The binder covers a patch of β-strands and neighbouring loops on an L,D-transpeptidase catalytic domain-containing protein from Nocardioidaceae. This surface mixes hydrophobic, polar and charged side chains, and the binder, a 91-residue miniprotein, meets it with strands and a helix. All structures and outcomes here come from computational prediction, with nothing measured in the lab.

Target sequence: MSGTTSLPPDSGEGRRIVFSEGQQRVWLVDDAGKVVRTYLVSGSLTDNLFEGTYEVFSRSRHAIGIDDSGTMEYFVRFTHGTGGAAIGFHTIPVDDGKPVQTRAELGTPQSHGCIRQARRDAIALWDFAPVGTTVVVTA

Starting binder sequence: GIRKIKEGEYIAVLGDITIKAYRIKGYIILSVKKGDKEVDAEYSVESDVDLEQILRQIYKYLGIKEDPEEVLRILREMIRKIREEYAKLKQ

Predicted structure:
Amino acid sequence: MSGTTSLPPDSGEGRRIVFSEGQQRVWLVDDAGKVVRTYLVSGSLTDNLFEGTYEVFSRSRHAIGIDDSGTMEYFVRFTHGTGGAAIGFHTIPVDDGKPVQTRAELGTPQSHGCIRQARRDAIALWDFAPVGTTVVVTA
Amino acid sequence: GIRKIKEGEYIAVLGDITIKAYRIKGYIILSVKKGDKEVDAEYSVESDVDLEQILRQIYKYLGIKEDPEEVLRILREMIRKIREEYAKLKQ
Repeated sequence: MSGTTSLPPDSGEGRRIVFSEGQQRVWLVDDAGKVVRTYLVSGSLTDNLFEGTYEVFSRSRHAIGIDDSGTMEYFVRFTHGTGGAAIGFHTIPVDDGKPVQTRAELGTPQSHGCIRQARRDAIALWDFAPVGTTVVVTA
Repeated sequence: GIRKIKEGEYIAVLGDITIKAYRIKGYIILSVKKGDKEVDAEYSVESDVDLEQILRQIYKYLGIKEDPEEVLRILREMIRKIREEYAKLKQ
């Protein structure tokens, strides 16, 4: 039972969201440098989100997928992928009335770009991250 | 009709349906509202998306039963205007 979920080194400064592709984990870091929340997520199955620093540019309380991939809530967008679809954080999508993955599967890659979250964590990130919030993607 | 709110932002009201399209940097956001329900779709301004498919998904989410032809025409016009304005910014 390792309780250590240390913020990755070289993950930026100040108020920010940090997403580690290797750990499939998000940290919410306040302006004092304190990790106020950390949790497992499901990001991309493929290597299509580059490490770097991004900025939240739009948010949608309810959204649909462009390629008919279902619906999601609390979508916080910070970049885009191939084909023009936005990449961001949101809830586990619902397709034909069914979640596309279970919450138990969070912590492993599952998506084709976006970062899927349990609903309570998606709400927390939404409250944390207005437009302009820094997003750091690490290994 | 279509009203321009500002450069890159358009709104139209058709009955109880509100249609909005706007640009943030290189992305278009479509927002459709009926009653207290609202849903968005977002894509790169330079991408050719299947707008009919997007609108069908919006209608499914919002429970809209009416023929989408007029809404689709409005969206296409909004998107055309946004793309023209964006192209001028890149010149």

Each trial mutates the best design so far, called the reference, which at first is the starting binder. Mutations are always in the binder.

## Trial 1: Gln57Trp

The predicted effect of Gln57Trp on binding is unfavorable. Gln57, on the binder's first helix, lies against target Ile64 and hydrogen-bonds to target Asp68. Tryptophan keeps only the Ile64 contact, and binder Ile24 comes away from target Phe57. The bulky ring may fit poorly enough to shift the binder. The reference is unchanged.

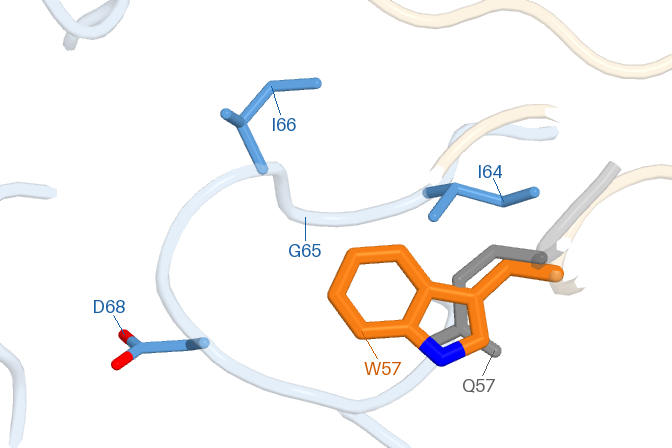
Gln57Trp near target Ile64, Ile66 and Asp68, with the old side chain in gray, the new one in orange and target residues in blue. The close-ups each come from a single predicted structure, whose polar contacts are dashed; only those that persist from model to model count as bonds in the text.

## Trial 2: Tyr27Asp

Compared with the reference, Tyr27Asp is predicted to preserve affinity. Tyr27, on the binder's fourth strand, rests on target Phe57 and His80 and hydrogen-bonds to the histidine. Aspartate gives up Phe57 but still touches and bonds to His80, suggesting that an aromatic ring is dispensable here. A tie does not replace the reference, so Tyr27 stays.

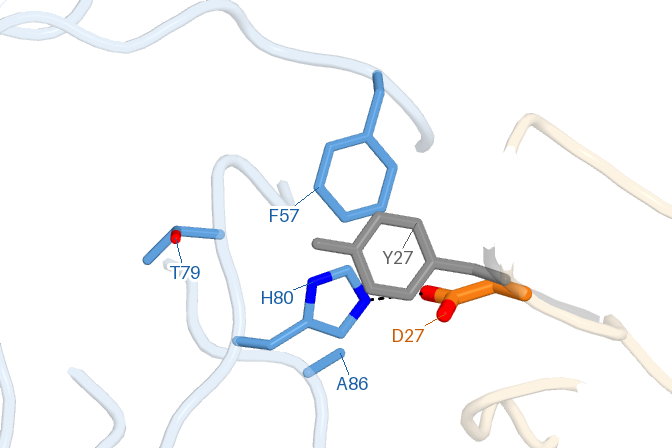
Tyr27Asp beside target Phe57, Thr79, His80 and Ala86.

## Trial 3: Ile24Phe

The computed verdict on Ile24Phe is that it is detrimental. Both side chains reach from the binder's third strand to target Phe57, so pairing aromatic rings brings no new partner. Elsewhere, binder Gln57 loses its hydrogen bond to target Asp68. The contacts at the mutated position do not explain the decline. Ile24 is kept.

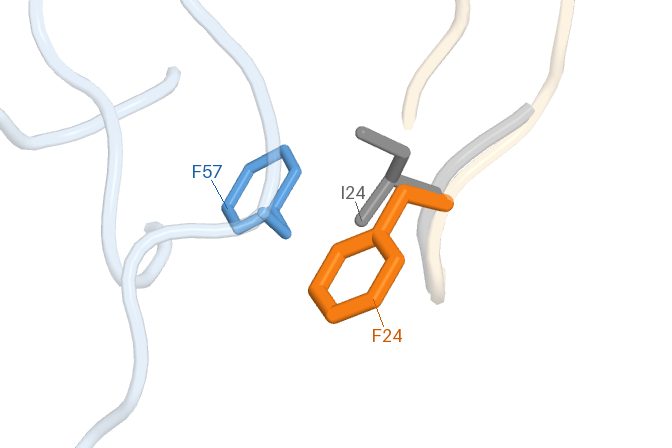
Ile24Phe beside target Phe57, with the old binder laid onto the new pose.

## Trial 4: Ile58Val

Under Ile58Val, modelled binding is essentially unaffected. Ile58, on the binder's first helix, packs against target Ile64, which the shorter valine only grazes. The hydrogen bond from binder Gln57 to target Asp68 disappears again, this time at no evident cost, so its loss is a weak explanation for the earlier declines. The reference keeps Ile58.

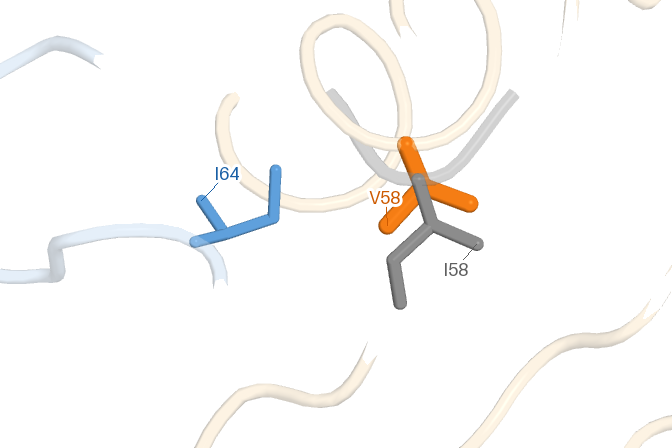
Ile58Val next to target Ile64.

## Trial 5: Ala41Ile, Ser47Val, Tyr61Glu

The variant carrying Ala41Ile, Ser47Val and Tyr61Glu has lower predicted affinity than the reference. On the binder's fifth strand, Ile41 packs against target Ile64 and Ile66, where alanine only brushed Ile64. Loop position 47 remains marginal, near target Gly83. On the helix, Glu61 touches target Thr71 but lacks the tyrosine's packing and hydrogen bond with target His62.

Binder Tyr27 also leaves target Phe57, among other shifts. Replacing the ring at 61 with a charge may outweigh the added packing at 41, but the mutations cannot be judged separately. None is carried forward.

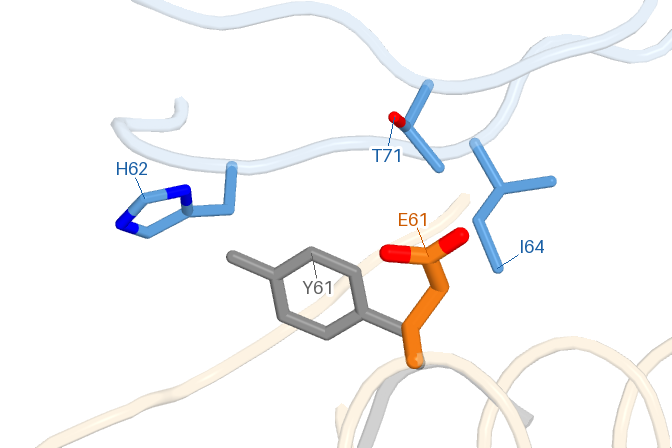
Tyr61Glu among target His62, Ile64 and Thr71.

## Trial 6: Asp40Asn, Glu42Lys, Tyr43Glu

With Asp40Asn, Glu42Lys and Tyr43Glu, the binder is predicted to rank far below the reference. All three sit on its fifth strand. In the reference, Asp40 hydrogen-bonds to target Ser60 and pairs its backbone with target His62 and Ile64. Glu42 forms a salt bridge with target Arg77, and Tyr43 lies on target Ile66.

The variant cannot be placed reliably, so its contacts are unknown. A lysine facing arginine and a carboxylate facing isoleucine are both plausible liabilities. The set is discarded.

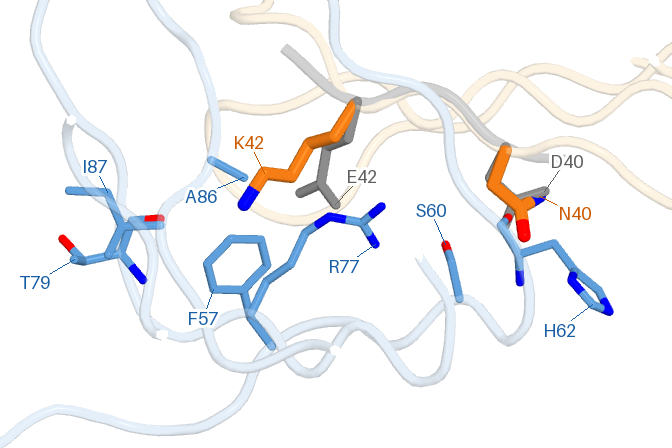
Asp40Asn and Glu42Lys near target Ser60, His62 and Arg77, with the variant laid onto the earlier design's pose.

## Trial 7: Glu42Val

Glu42Val has a favorable predicted effect on binding. Valine gives up the salt bridge to target Arg77 but still packs against that residue and adds target Ala86. Binder Tyr27 gains target Thr79, while binder Tyr43 slips off target Ile66.

An exposed salt bridge often earns little, because both charges must shed water to form it. Valine suits a β-strand and may use the nonpolar stem of the arginine to better effect. This design becomes the reference.

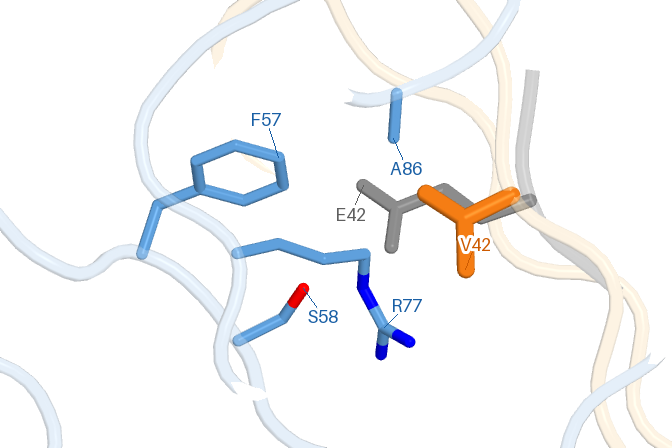
Glu42Val among target Phe57, Ser58, Arg77 and Ala86.

## Trial 8: Asp40Gln, Ser44Ala, Tyr61Leu

Together, Asp40Gln, Ser44Ala and Tyr61Leu are predicted to reduce affinity greatly. Gln40 reproduces the aspartate's contacts with target Ser60, His62 and Ile64. Further along the strand, Ala44 keeps the backbone hydrogen bond to target Gly84 but loses the serine's contact with target His80. Leu61 touches target Thr71 and no longer engages His62.

Losing the ring at 61 is again a suspect, though removing the charge at 40 or the hydroxyl at 44 could also matter. The reference stands.

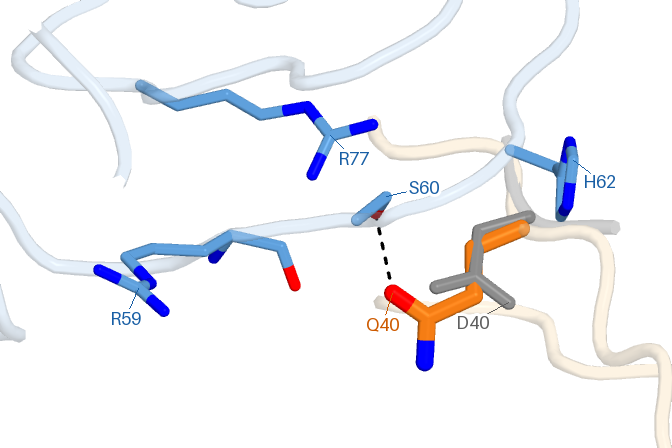
Asp40Gln near target Arg59, Ser60, His62 and Arg77.

## Trial 9: Val39Lys

Val39Lys is computed to be severely detrimental. Val39, on the binder's fifth strand, nestles against target His62, Ala63 and Ile64, right beside the backbone pairing at binder position 40. With lysine, no dependable binding pose emerges. A long, charged side chain probably cannot be accommodated in this snug, largely nonpolar spot. Val39 stays.

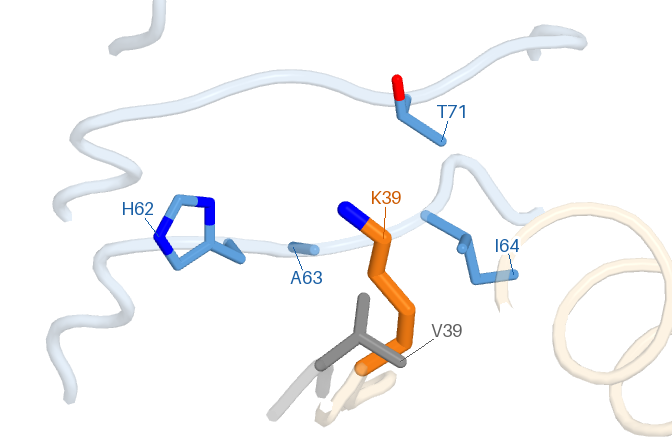
Val39Lys at target His62, Ala63, Ile64 and Thr71.

## Trial 10: Gly26Lys

Under Gly26Lys, predicted binding is better. The glycine, in a binder loop, has no lasting contact with the target, whereas lysine lies against target His80. Binder Ala41 and Tyr43 now pack on target Ile66, and binder Asp40 trades its packing on target Ser60 for a salt bridge with target Arg77.

The gain may come from the new contact, from a less flexible loop, or from the resettling of the fifth strand. Lys26 joins Val42 in the new reference.

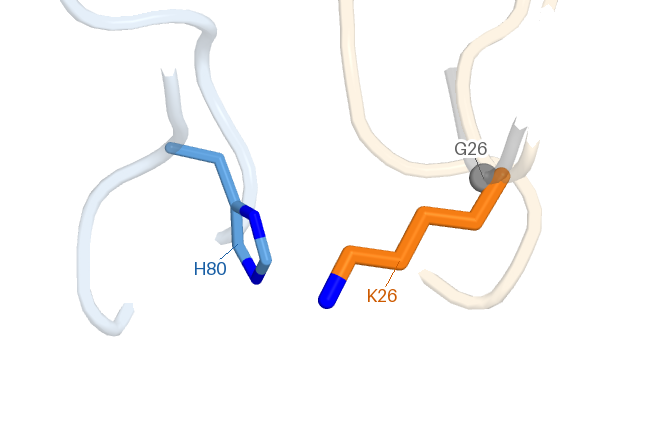
Gly26Lys beside target His80.

## Trial 11: Val42Glu, Tyr43Ile, Lys60Ser

The variant with Val42Glu, Tyr43Ile and Lys60Ser falls far short of the reference in modelled affinity. Glu42 restores its salt bridge with target Arg77 and hydrogen-bonds to target His80, but loses the packing on target Phe57 and the backbone bond to Ala86 that valine makes in this reference. Ile43 fails to hold target Ile66, and Ser60, on the binder's helix, loses the lysine's salt bridge to target Asp96. Binder Lys26 and Tyr27 also shed contacts.

The result agrees with the earlier preference for valine at 42, although any of the mutations could contribute. All are dropped.

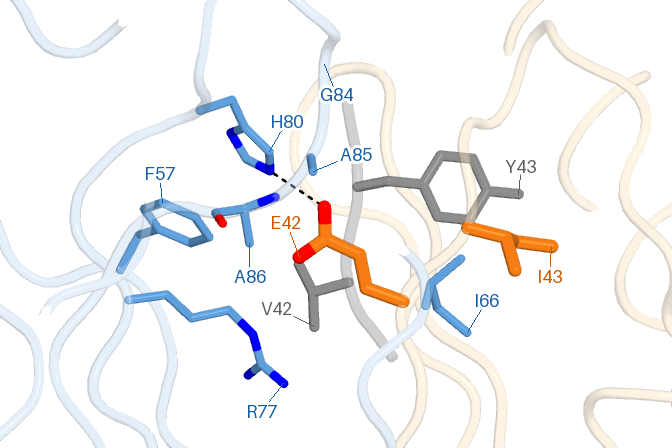
Val42Glu and Tyr43Ile near target Phe57, Ile66, Arg77, His80 and Ala86.

## Trial 12: Tyr61Phe

With Tyr61Phe, the binder likely ranks alongside the reference. Phenylalanine keeps the packing on target His62 and Thr71 and loses only the hydrogen bond to His62. The hydroxyl therefore seems expendable. The ring may be what counts, consistent with the poorer variants containing glutamate or leucine here, though those carried other mutations. Tyr61 remains.

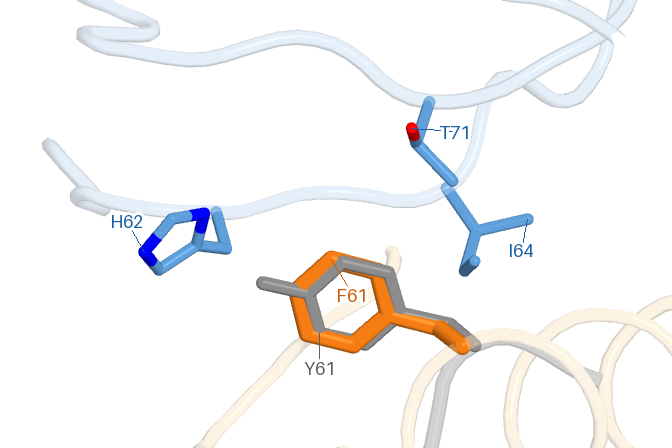
Tyr61Phe against target His62, Ile64 and Thr71.

## Trial 13: Ile54Trp

The effect of Ile54Trp on binding is predicted to be unfavorable. Ile54, on the binder's first helix, packs on target Ile66. Tryptophan keeps that contact, spreads onto target Ile64 and hydrogen-bonds to its backbone, and other new contacts appear nearby. However, binder Tyr61 lets go of target His62, and binder Lys26 leaves target His80. A large side chain can apparently gain contacts locally while unseating others. The mutation is not kept.

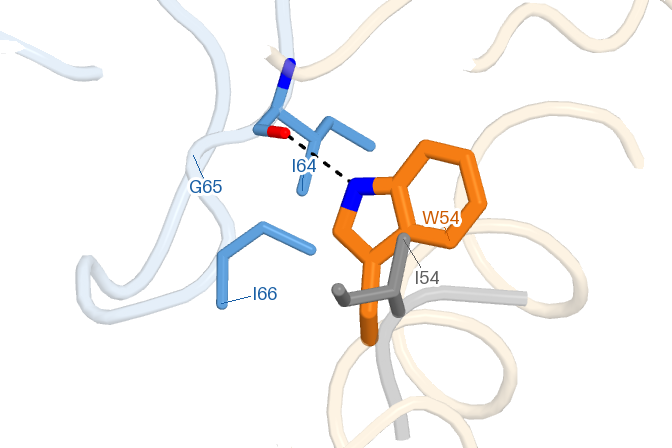
Ile54Trp over target Ile64, Gly65 and Ile66.

## Trial 14: Tyr43Asp

Relative to the reference, Tyr43Asp is expected to weaken binding sharply. Tyrosine covers target Ile66, while aspartate finds no stable partner. Binder Ala41 also loses Ile66, and binder Asp40 loses its salt bridge to target Arg77.

Tyr43 left Ile66 in trial 7 even as the design improved, so that contact alone is probably not the whole explanation. Aspartate also brings charge to a hydrophobic patch and is a poor strand former, which may disturb its neighbours. The reference holds.

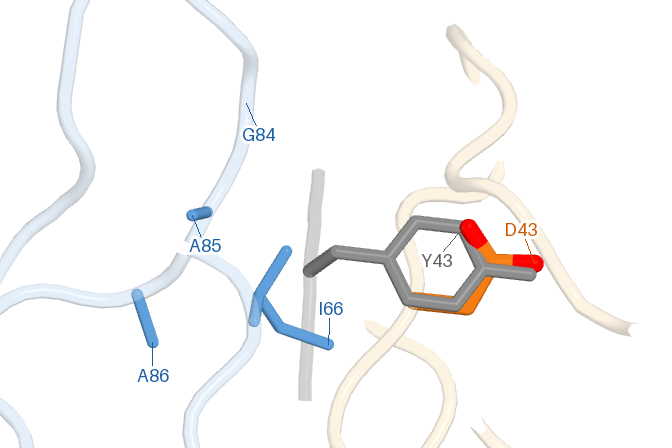
Tyr43Asp near target Ile66, Gly84, Ala85 and Ala86.

## Trial 15: Tyr27Phe, Ile29Lys, Tyr43Phe

The combination of Tyr27Phe, Ile29Lys and Tyr43Phe is computed to be beneficial. Phe27 keeps target Phe57 and His80 and gains Ala86, while giving up Thr79 and the hydrogen bond to His80. On the same strand, where Ile29 hardly reached target Ser58, Lys29 hydrogen-bonds to it and to the backbone of target Arg59, despite the like charge of Arg77 nearby. Phe43 continues to cover target Ile66.

Elsewhere, binder Lys25 trades a salt bridge with target Glu55 for packing on Phe57, Lys26 leaves His80, and Asp40 exchanges its Arg77 salt bridge for packing on Ser60. The new hydrogen bonds are a plausible source of the gain, but no mutation is isolated. All three enter the reference.

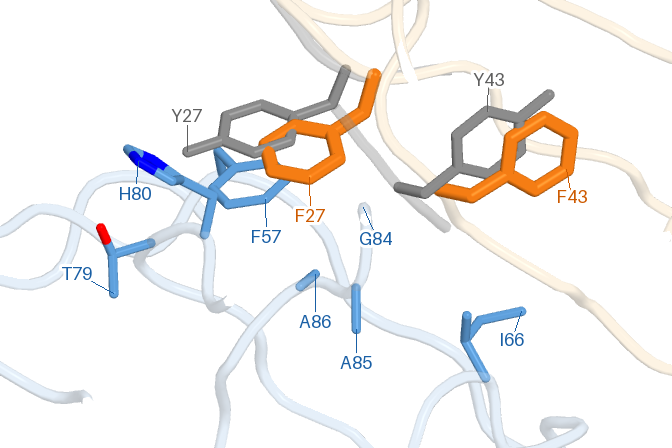
Tyr27Phe and Tyr43Phe with target Phe57, Ile66, His80 and Ala86.

## Trial 16: Ile54Tyr

Under Ile54Tyr, modelled binding is much worse. Tyrosine still touches target Ile66, but binder Phe43 loses its hold on that residue and binder Ile24 separates from target Phe57. As with tryptophan, a large ring here seems to displace contacts elsewhere. Ile54 is retained.

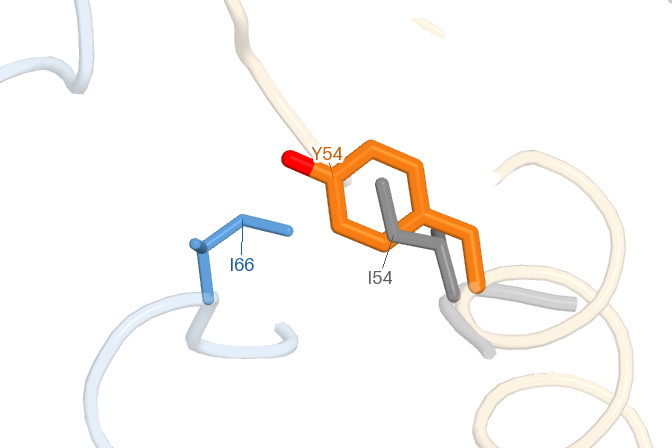
Ile54Tyr against target Ile66.

## What the target asks of a binder

The best design is the one from trial 15, carrying Gly26Lys, Tyr27Phe, Ile29Lys, Glu42Val and Tyr43Phe. It is predicted to bind far better than the starting binder, and its interface is modelled with confidence.

Final binder sequence: GIRKIKEGEYIAVLGDITIKAYRIKKFIKLSVKKGDKEVDAVFSVESDVDLEQILRQIYKYLGIKEDPEEVLRILREMIRKIREEYAKLKQ

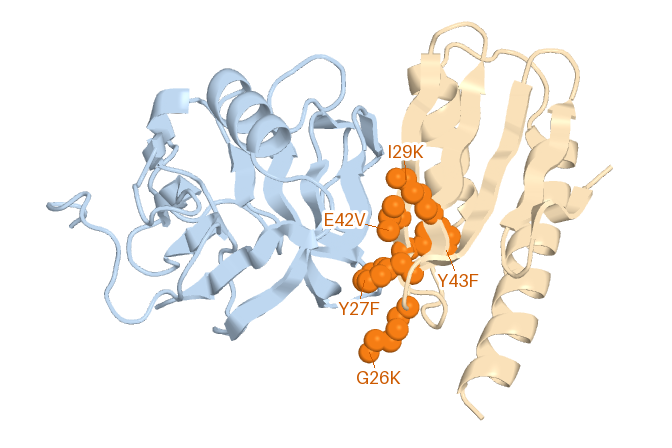
The whole final complex, with the target in pale blue, the binder in pale orange and side chains that differ from the start as orange spheres.

The predictions favor a binder strand that pairs its backbone with the target, through position 40 at target His62 and Ile64 and position 44 at target Gly84. Along that strand they favor compact hydrophobic side chains at 39 and 42, where valine serves better than a salt bridge to target Arg77, and an aromatic ring at 43 over target Ile66.

On the binder's helix, they favor isoleucine at 54 and probably a ring at 61 against target His62, with or without a hydroxyl. Position 58 tolerates valine, and the salt bridge from binder Lys60 to target Asp96 persists but is never tested alone. Near target Phe57 and His80, the predictions favor isoleucine at binder position 24 and lysine over glycine at 26, while 27 is permissive. Binder Lys29 offers hydrogen bonds to target Ser58 and Arg59, though its own contribution is uncertain.

The changes to avoid, by these predictions, are lysine at binder position 39, aspartate at 43, and bulky aromatic replacements at 24, 54 and 57.